Side-chain recognition between a minibinder and a phosphoesterase

The target was a phosphoesterase from Gammaproteobacteria.

Target sequence: MKNLILHPTDISQWYALVNEAQAASQLALNENTESYLVFLLQRFSQNPQLTESVVAIDFLESMHLDGKKQVEKLKTVGDKSLLLSGLFPGIIDKRNLSIEYYTDMGKLAYLSASELQKNAAADLYLELSQHFLNLQCVLQAMRGEFYQFGCEDNNATKFSDDSNLH

Starting binder sequence: SFEKHIKDMYKLKRKAKKAIKKARKAIKKGKPVNPARLYKLILMLKNYIYFLEMLPQTEETKDNIEDMEDSIEQMEDILAEIQ

The predicted pose of the binder on its target:
Amino acid sequence: MKNLILHPTDISQWYALVNEAQAASQLALNENTESYLVFLLQRFSQNPQLTESVVAIDFLESMHLDGKKQVEKLKTVGDKSLLLSGLFPGIIDKRNLSIEYYTDMGKLAYLSASELQKNAAADLYLELSQHFLNLQCVLQAMRGEFYQFGCEDNNATKFSDDSNLH
Amino acid sequence: SFEKHIKDMYKLKRKAKKAIKKARKAIKKGKPVNPARLYKLILMLKNYIYFLEMLPQTEETKDNIEDMEDSIEQMEDILAEIQ
């Protein structure tokens, strides 16, 4: 049997698709968010059931978790919100939810995960929250369609807490 | 558990009413209002509305949904005012 290179080939294939989508959407993701999106797509391709639960319930459940479990649940809410709003608008319609709802849930979930992390992990989740619309637009471009006009994120800090004012 | 979610829902309803009162007082005094707090509360109330909509629609459930929808509307009005 030839040496198996499925992992490098699979990732290279996802990088190529994401790069094509960035070109098509005229967006440039930074290296960290690009890599995150690539590995998210790989995980989703291996487990398509990732988008089957209700994110509202997942988020409410995260509030009863602590530490690593809470962060992982919030990350999952962010990931599901991003995949659903980027790739699966038909599922959103069947659930009587809006793309704006999933955008808000994804931004809040990633921001909340960032607030529970430190250093590079906190920076990554903050970037995912702040650039959520860019990630979403890149996913929509992978489908060859755009469901939103203006992929610029005018509300990048919508849920950021200013504790000095409260 | 179901009971814990219901307890947390009532706590959130009280938090939302407090935040509305505080924001309106701040506006009356010409003081700033933090929109991030209101956006978070609106989103959390929406999550509990979706949770309740999956249950049998008793009078209590319907009343809770209506109360949370009223709070969302009031916070949306405040957010529009401070834009």

Every structure and effect described here was computed, and none was measured.

The first design put leucine in place of the binder's His5 and lysine in place of Asn34, and was predicted to bind far worse than the starting sequence, which remained the reference. His5, on the first helix, had rested against the target's Leu60 and Glu61, while Asn34, in a loop, had only grazed the target's Asp161 and Asp162. The mutant could not be placed reliably on the target, and the effects of the two mutations could not be separated.

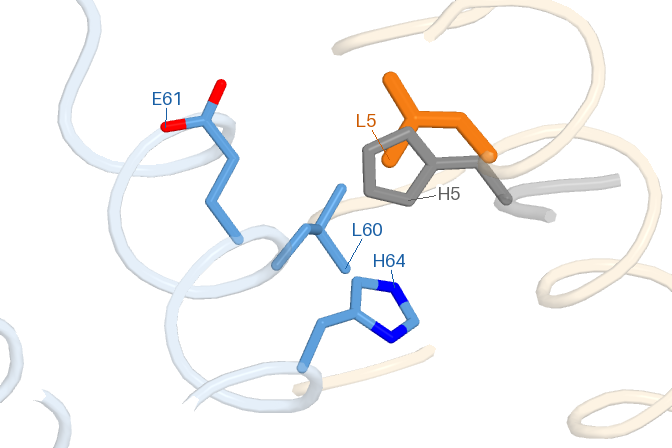
Leucine (orange) in place of the binder's His5 (gray), with the target's Leu60, Glu61 and His64 (blue). Only one of the repeated predictions is pictured each time, with dashes for its possible hydrogen bonds; only those that persist from model to model count as bonds in the text.

With arginine in place of Leu43, the binder's predicted hold loosened greatly. From the second helix, the leucine had reached among the target's Tyr101, Asp104, Met105, Leu108 and Phe159. No dependable bound arrangement emerged for the mutant. A long, charged side chain was probably costly to bury in this largely nonpolar pocket, even with an aspartate nearby.

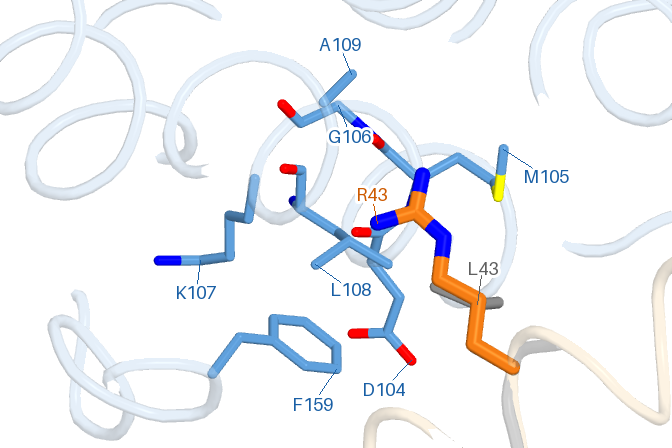
Arginine in place of the binder's Leu43, overlaid on the reference pose, with target residues including Asp104, Met105, Leu108 and Phe159.

The mutant with lysine in place of Asn34 and isoleucine in place of Tyr50 looked like a large improvement in the predictions, and it became the reference. Lys34 only brushed the target's Asp161 and Ser163, and Ile50 met the same target residues as the tyrosine had: Ala56, Leu97 and Tyr101. The binder's Lys40 even lost its packing and backbone hydrogen bond with the target's Phe159, and the binder's Met54 left the target's Val54. These contacts did not explain the gain. The smaller isoleucine may have fitted more easily, but neither mutation could be credited alone.

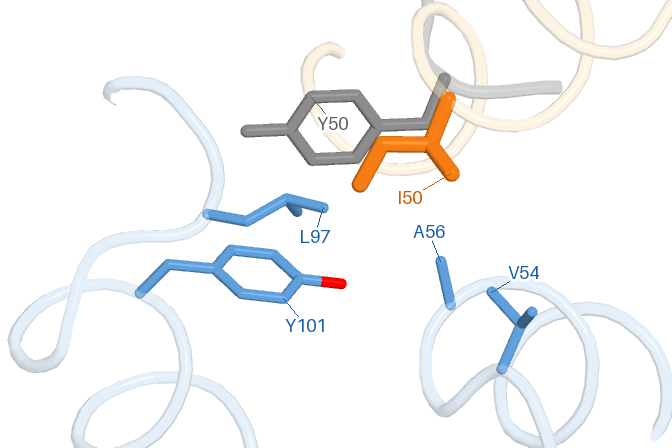
Isoleucine in place of the binder's Tyr50, with the target's Val54, Ala56, Leu97 and Tyr101.

When alanine was put in place of Lys46, the binder was predicted to bind far worse. The lysine, on the second helix, had lain against the target's Tyr101, and without it the binder's position became uncertain. The hydrocarbon stem of a lysine can cover an aromatic ring while its charge stays in water, and alanine was presumably too short to provide that cover.

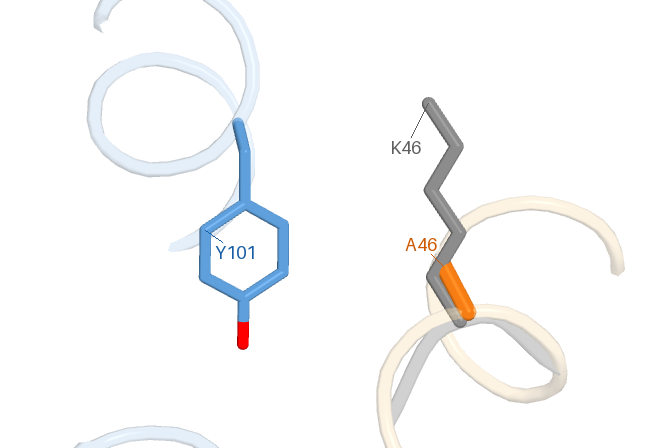
Alanine in place of the binder's Lys46, overlaid on the reference pose, with the target's Tyr101.

With glutamine in place of Ile50, the modelled grip held about steady, and the reference kept its isoleucine. Glutamine preserved the packing against the target's Ala56 and Leu97 and met Tyr101 through a hydrogen bond, while the binder's Lys34 settled against the target's Asp161. The site evidently accepted a polar side chain, perhaps because the hydrogen bond made up for reduced nonpolar contact.

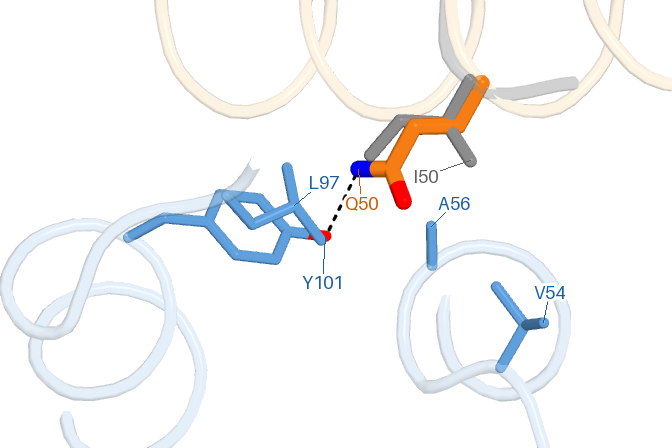
Glutamine in place of the binder's Ile50, with the target's Val54, Ala56, Leu97 and Tyr101.

Proline in place of Asn47 looked, as computed, like a long step backward. The asparagine had fitted against the target's Ala56, Leu60 and Met105 and formed a hydrogen bond to Tyr101. Proline lost that bond, though it also reached the target's Phe59 and Leu108, and the binder shifted. Among other changes, its Lys40 gained a salt bridge to the target's Glu115, but its Tyr39 left the target's Lys158 and Phe159, and its Leu43 left the target's Tyr101. Having no backbone amide hydrogen, proline probably also distorted the second helix.

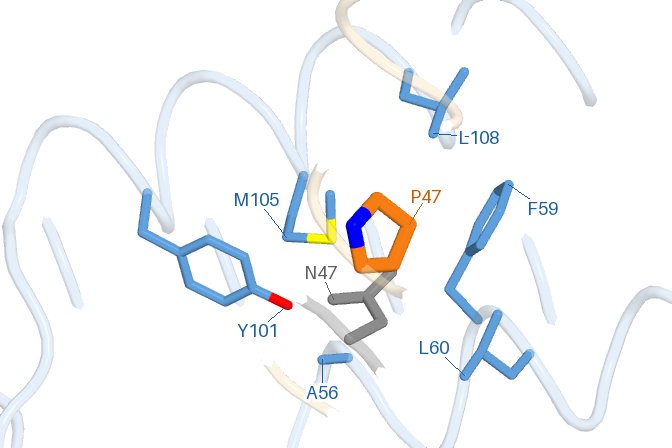
Proline in place of the binder's Asn47, with the target's Ala56, Phe59, Leu60, Tyr101, Met105 and Leu108.

When valines were put in place of both Arg37 and Tyr48, predicted binding became far worse. These second-helix residues had leaned on the target's Leu165 and Leu60, respectively, and the mutant had no convincing placement. Valine is short, and its branching next to the backbone suits helices poorly, so lost reach or a less stable helix could have been responsible, at either position.

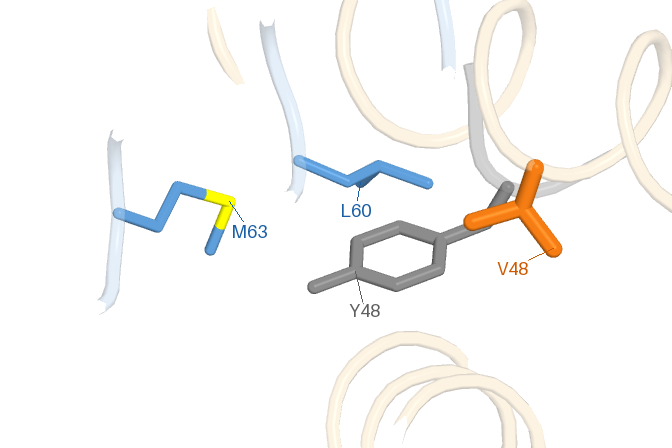
Valine in place of the binder's Tyr48, with the target's Leu60 and Met63.

With tyrosine in place of Leu12, the binder's predicted hold tightened, and this design became the reference. The leucine, on the first helix, had made no consistent contact with the target, whereas the tyrosine reached the target's Met63. Aromatic rings pair well with the polarizable sulfur of methionine, and the longer side chain probably extended the nonpolar contact that the binder's Met44 made with the same residue.

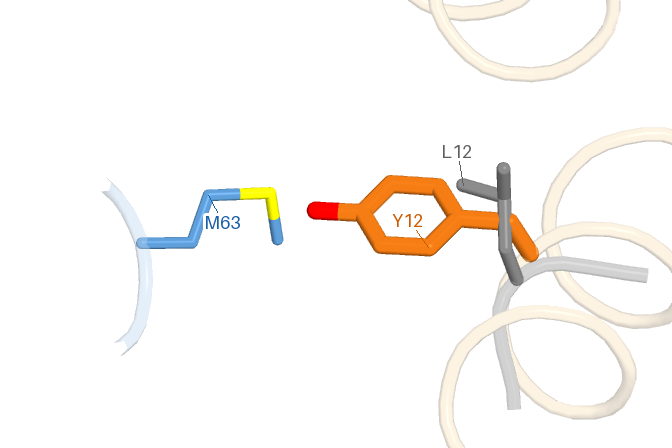
Tyrosine in place of the binder's Leu12, with the target's Met63.

Arginine in place of Leu43, now made in the reference carrying Tyr12, looked like a severe setback in the predictions. The leucine had still occupied the pocket formed by the target's Tyr101, Asp104, Met105, Leu108 and Phe159, and again the mutant found no reliable seat. The gains made elsewhere apparently could not offset the cost of a charge at this position.

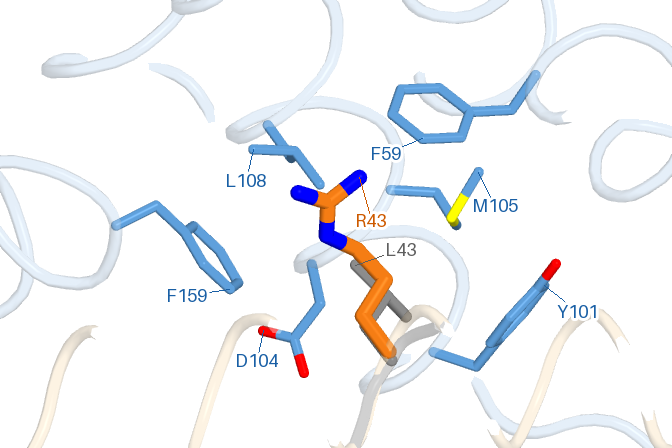
Arginine in place of the binder's Leu43, overlaid on the reference pose, with the target's Phe59, Tyr101, Asp104, Met105, Leu108 and Phe159.

When phenylalanine was put in place of Leu43, the binder was expected to bind far worse. The ring kept the target's Tyr101, Asp104, Met105 and Leu108 as neighbors but touched Phe59 instead of Phe159. The binder's Ala36 also lost the target's Phe159, and the binder's Asn47 lost the target's Met105. Nonpolar character alone was thus not enough. Together with the arginine results, this suggested a pocket suited to the size and shape of leucine.

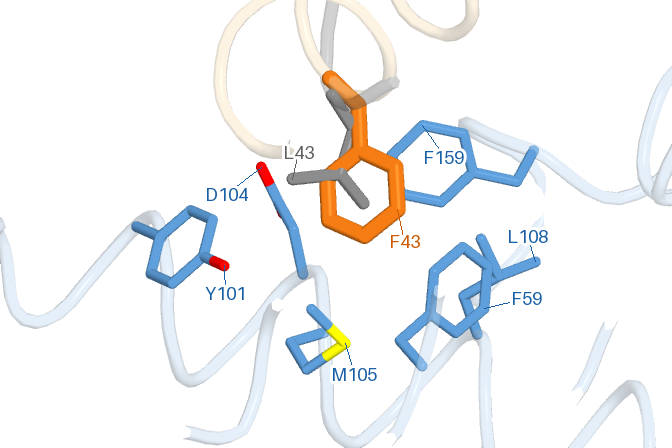
Phenylalanine in place of the binder's Leu43, with the target's Phe59, Tyr101, Asp104, Met105, Leu108 and Phe159.

With valine in place of Tyr12 and isoleucine in place of Asn47, the computed hold weakened sharply. No trustworthy complex was obtained. One mutation removed the ring that had met the target's Met63, and the other removed the amide that had bonded to the target's Tyr101 beside Ala56, Leu60 and Met105. As with proline, the result was consistent with a need for that hydrogen bond, but the paired mutations left the cause open.

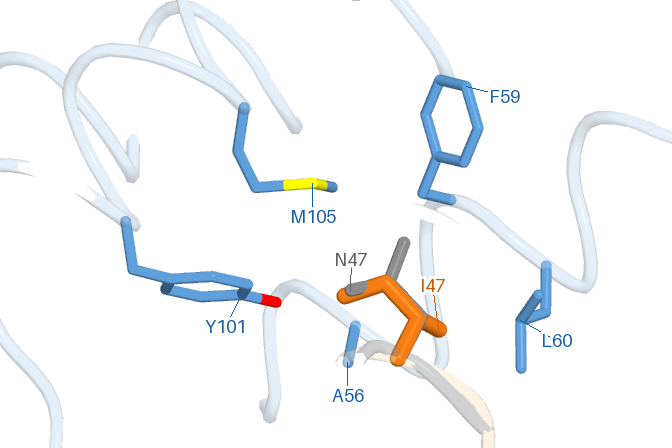
Isoleucine in place of the binder's Asn47, overlaid on the reference pose, with the target's Ala56, Phe59, Leu60, Tyr101 and Met105.

The mutant with glutamate in place of Tyr39 looked like a large step backward in predicted binding. The tyrosine had lain against the target's Lys158 and Phe159, but glutamate found no lasting partner, despite the lysine's opposite charge. The binder's Ala36 and Leu43 both lost the target's Phe159, and the binder's Tyr12 lost the target's Met63. The ring at position 39 probably helped to hold this stretch of the target against the second helix.

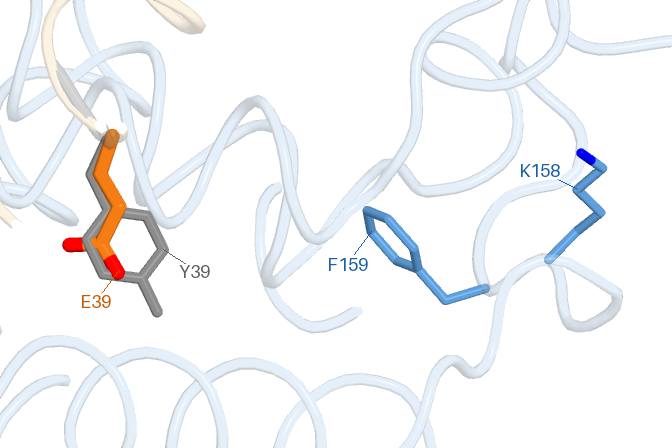
Glutamate in place of the binder's Tyr39, with the target's Lys158 and Phe159.

When glutamate was put in place of Pro56, the binder was predicted to bind better, and the mutation was carried into the reference. Neither residue at this loop position made regular contact with the target, so the contacts offered no explanation. A freer backbone just beyond the second helix, or the added negative charge, may have helped indirectly.

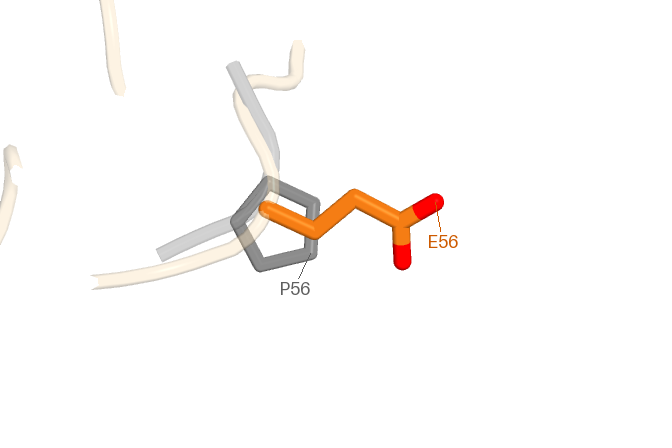
Glutamate in place of the binder's Pro56, with no target residue near enough to be drawn.

With phenylalanine in place of Tyr48, the expected hold stayed much the same, and the reference was unchanged. Both rings rested on the target's Leu60, which suggested that the hydroxyl contributed little. New contacts from the binder's Asp8 and Ala36 to the target's Met63 and Ser160, respectively, brought no evident benefit.

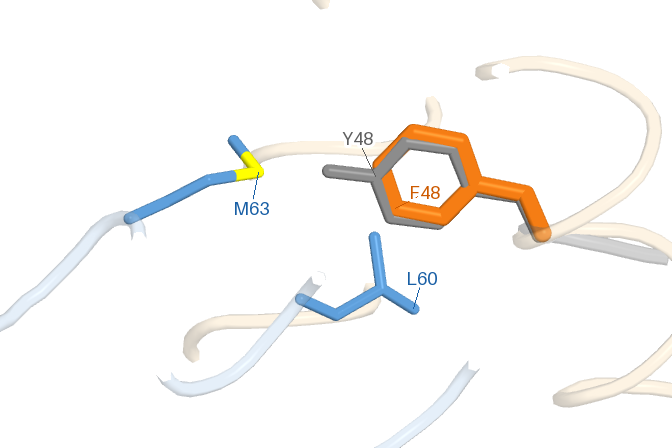
Phenylalanine in place of the binder's Tyr48, with the target's Leu60 and Met63.

The design with glutamate in place of Lys15 and serine in place of Arg37 looked like a step backward in the calculations. Lys15, on the first helix, had only skimmed the target's Leu165, and in this reference Arg37 had no persistent target contact. Neither replacement engaged the target, so direct contacts explained little. Both mutations made the binder more negative, which may have been unfavorable near the target's Asp161 and Asp162.

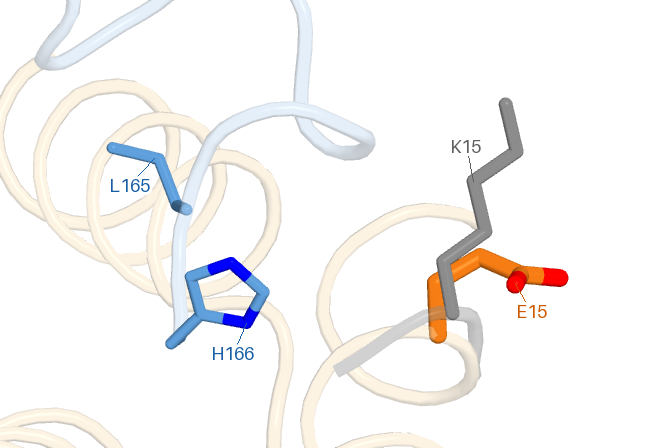
Glutamate in place of the binder's Lys15, with the target's Leu165 and His166.

When tryptophan was put in place of Ala36, the binder was predicted to bind about equally well, and alanine was retained. From the beginning of the second helix, alanine had touched the target's Phe159 and Asp161, and tryptophan added Ser160. There seemed to be room for a large ring here, but little reward for covering more of this polar target loop.

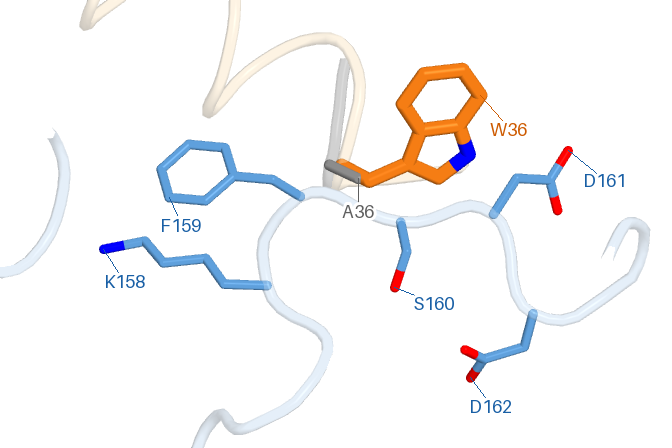
Tryptophan in place of the binder's Ala36, with the target's Lys158, Phe159, Ser160, Asp161 and Asp162.

With methionine in place of Lys4, the modelled hold was essentially unchanged, and the mutation was not kept. Either side chain lay against the target's His64 from the first helix, and in the mutant the binder's Ala36 also met the target's Ser160. The histidine contact probably relied on a long, flexible chain more than on a positive charge.

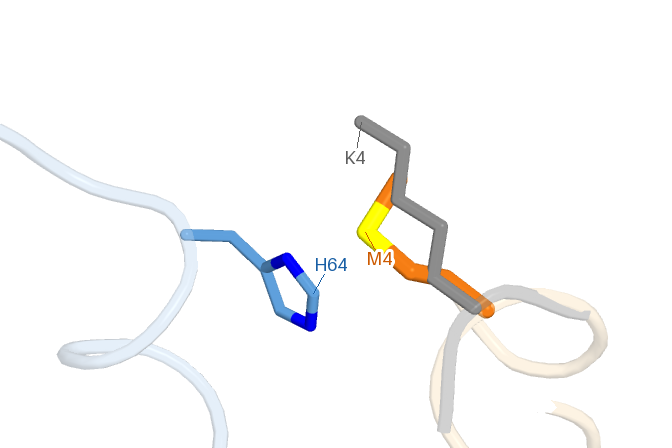
Methionine in place of the binder's Lys4, with the target's His64.

Phenylalanine in place of Ile50 looked like a major loss in predicted binding. The ring kept the target's Ala56 and Leu97 and reached Val54, but gave up Tyr101, which both isoleucine and glutamine had engaged. The original tyrosine had also touched Tyr101, yet belonged to a design computed to be far weaker, so that contact may not have been the whole explanation. A poor fit for bulky aromatic rings was consistent with all four residues tried here.

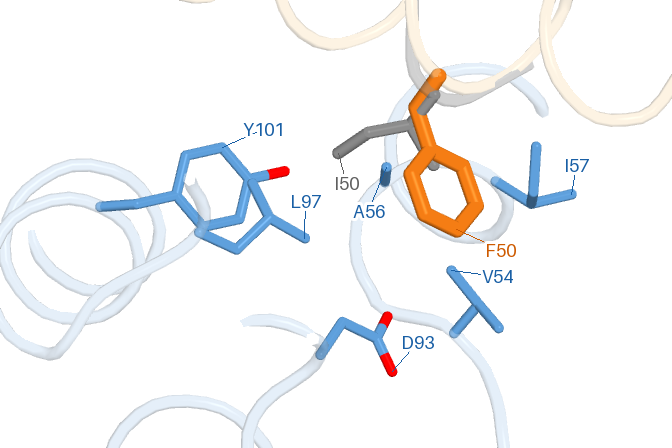
Phenylalanine in place of the binder's Ile50, with the target's Val54, Ala56, Ile57, Asp93, Leu97 and Tyr101.

The best design of the series carried tyrosine in place of Leu12, lysine in place of Asn34, isoleucine in place of Tyr50 and glutamate in place of Pro56. It was predicted to bind far better than the starting sequence, and its interface was modelled with confidence.

Final binder sequence: SFEKHIKDMYKYKRKAKKAIKKARKAIKKGKPVKPARLYKLILMLKNYIIFLEMLEQTEETKDNIEDMEDSIEQMEDILAEIQ

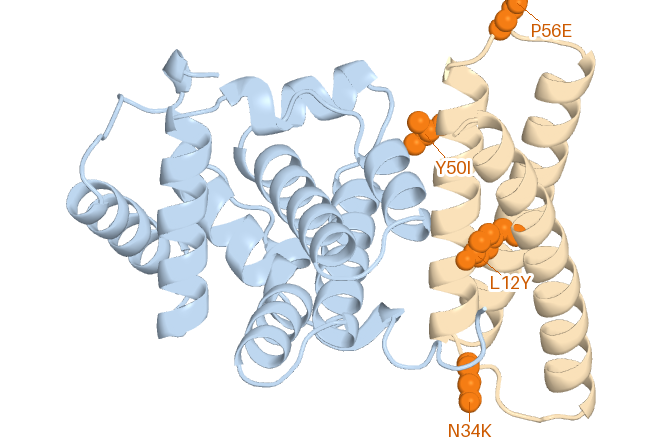
The whole final complex, with the target in pale blue, the binder in pale orange and the side chains that differ from the start as orange spheres.

Overall, the predictions favored a binder whose second helix carried the interface. They called for leucine at position 43, in the pocket lined by the target's Tyr101, Met105, Leu108 and Phe159, and for tyrosine at position 39, against the target's Lys158 and Phe159. Around the target's Tyr101 they favored a long side chain such as lysine at binder position 46, the hydrogen-bonding asparagine at 47, and a medium-sized, nonaromatic residue at 50, either isoleucine or glutamine. Tyrosine and phenylalanine served equally at position 48, over the target's Leu60.

On the binder's first helix, the predictions favored tyrosine at position 12, long enough to reach the target's Met63. Glutamate at binder position 56 helped without a direct contact, the separate worth of Lys34 remained unknown, and positions 4 and 36 tolerated the replacements tried. The predictions weighed against charge or an aromatic ring at 43, an acid at 39, shortening at 46, proline at 47 and an aromatic ring at 50. Less certainly, since the mutations came in pairs, they also disfavored valines at 37 and 48 and the loss of positive charge at 15 and 37.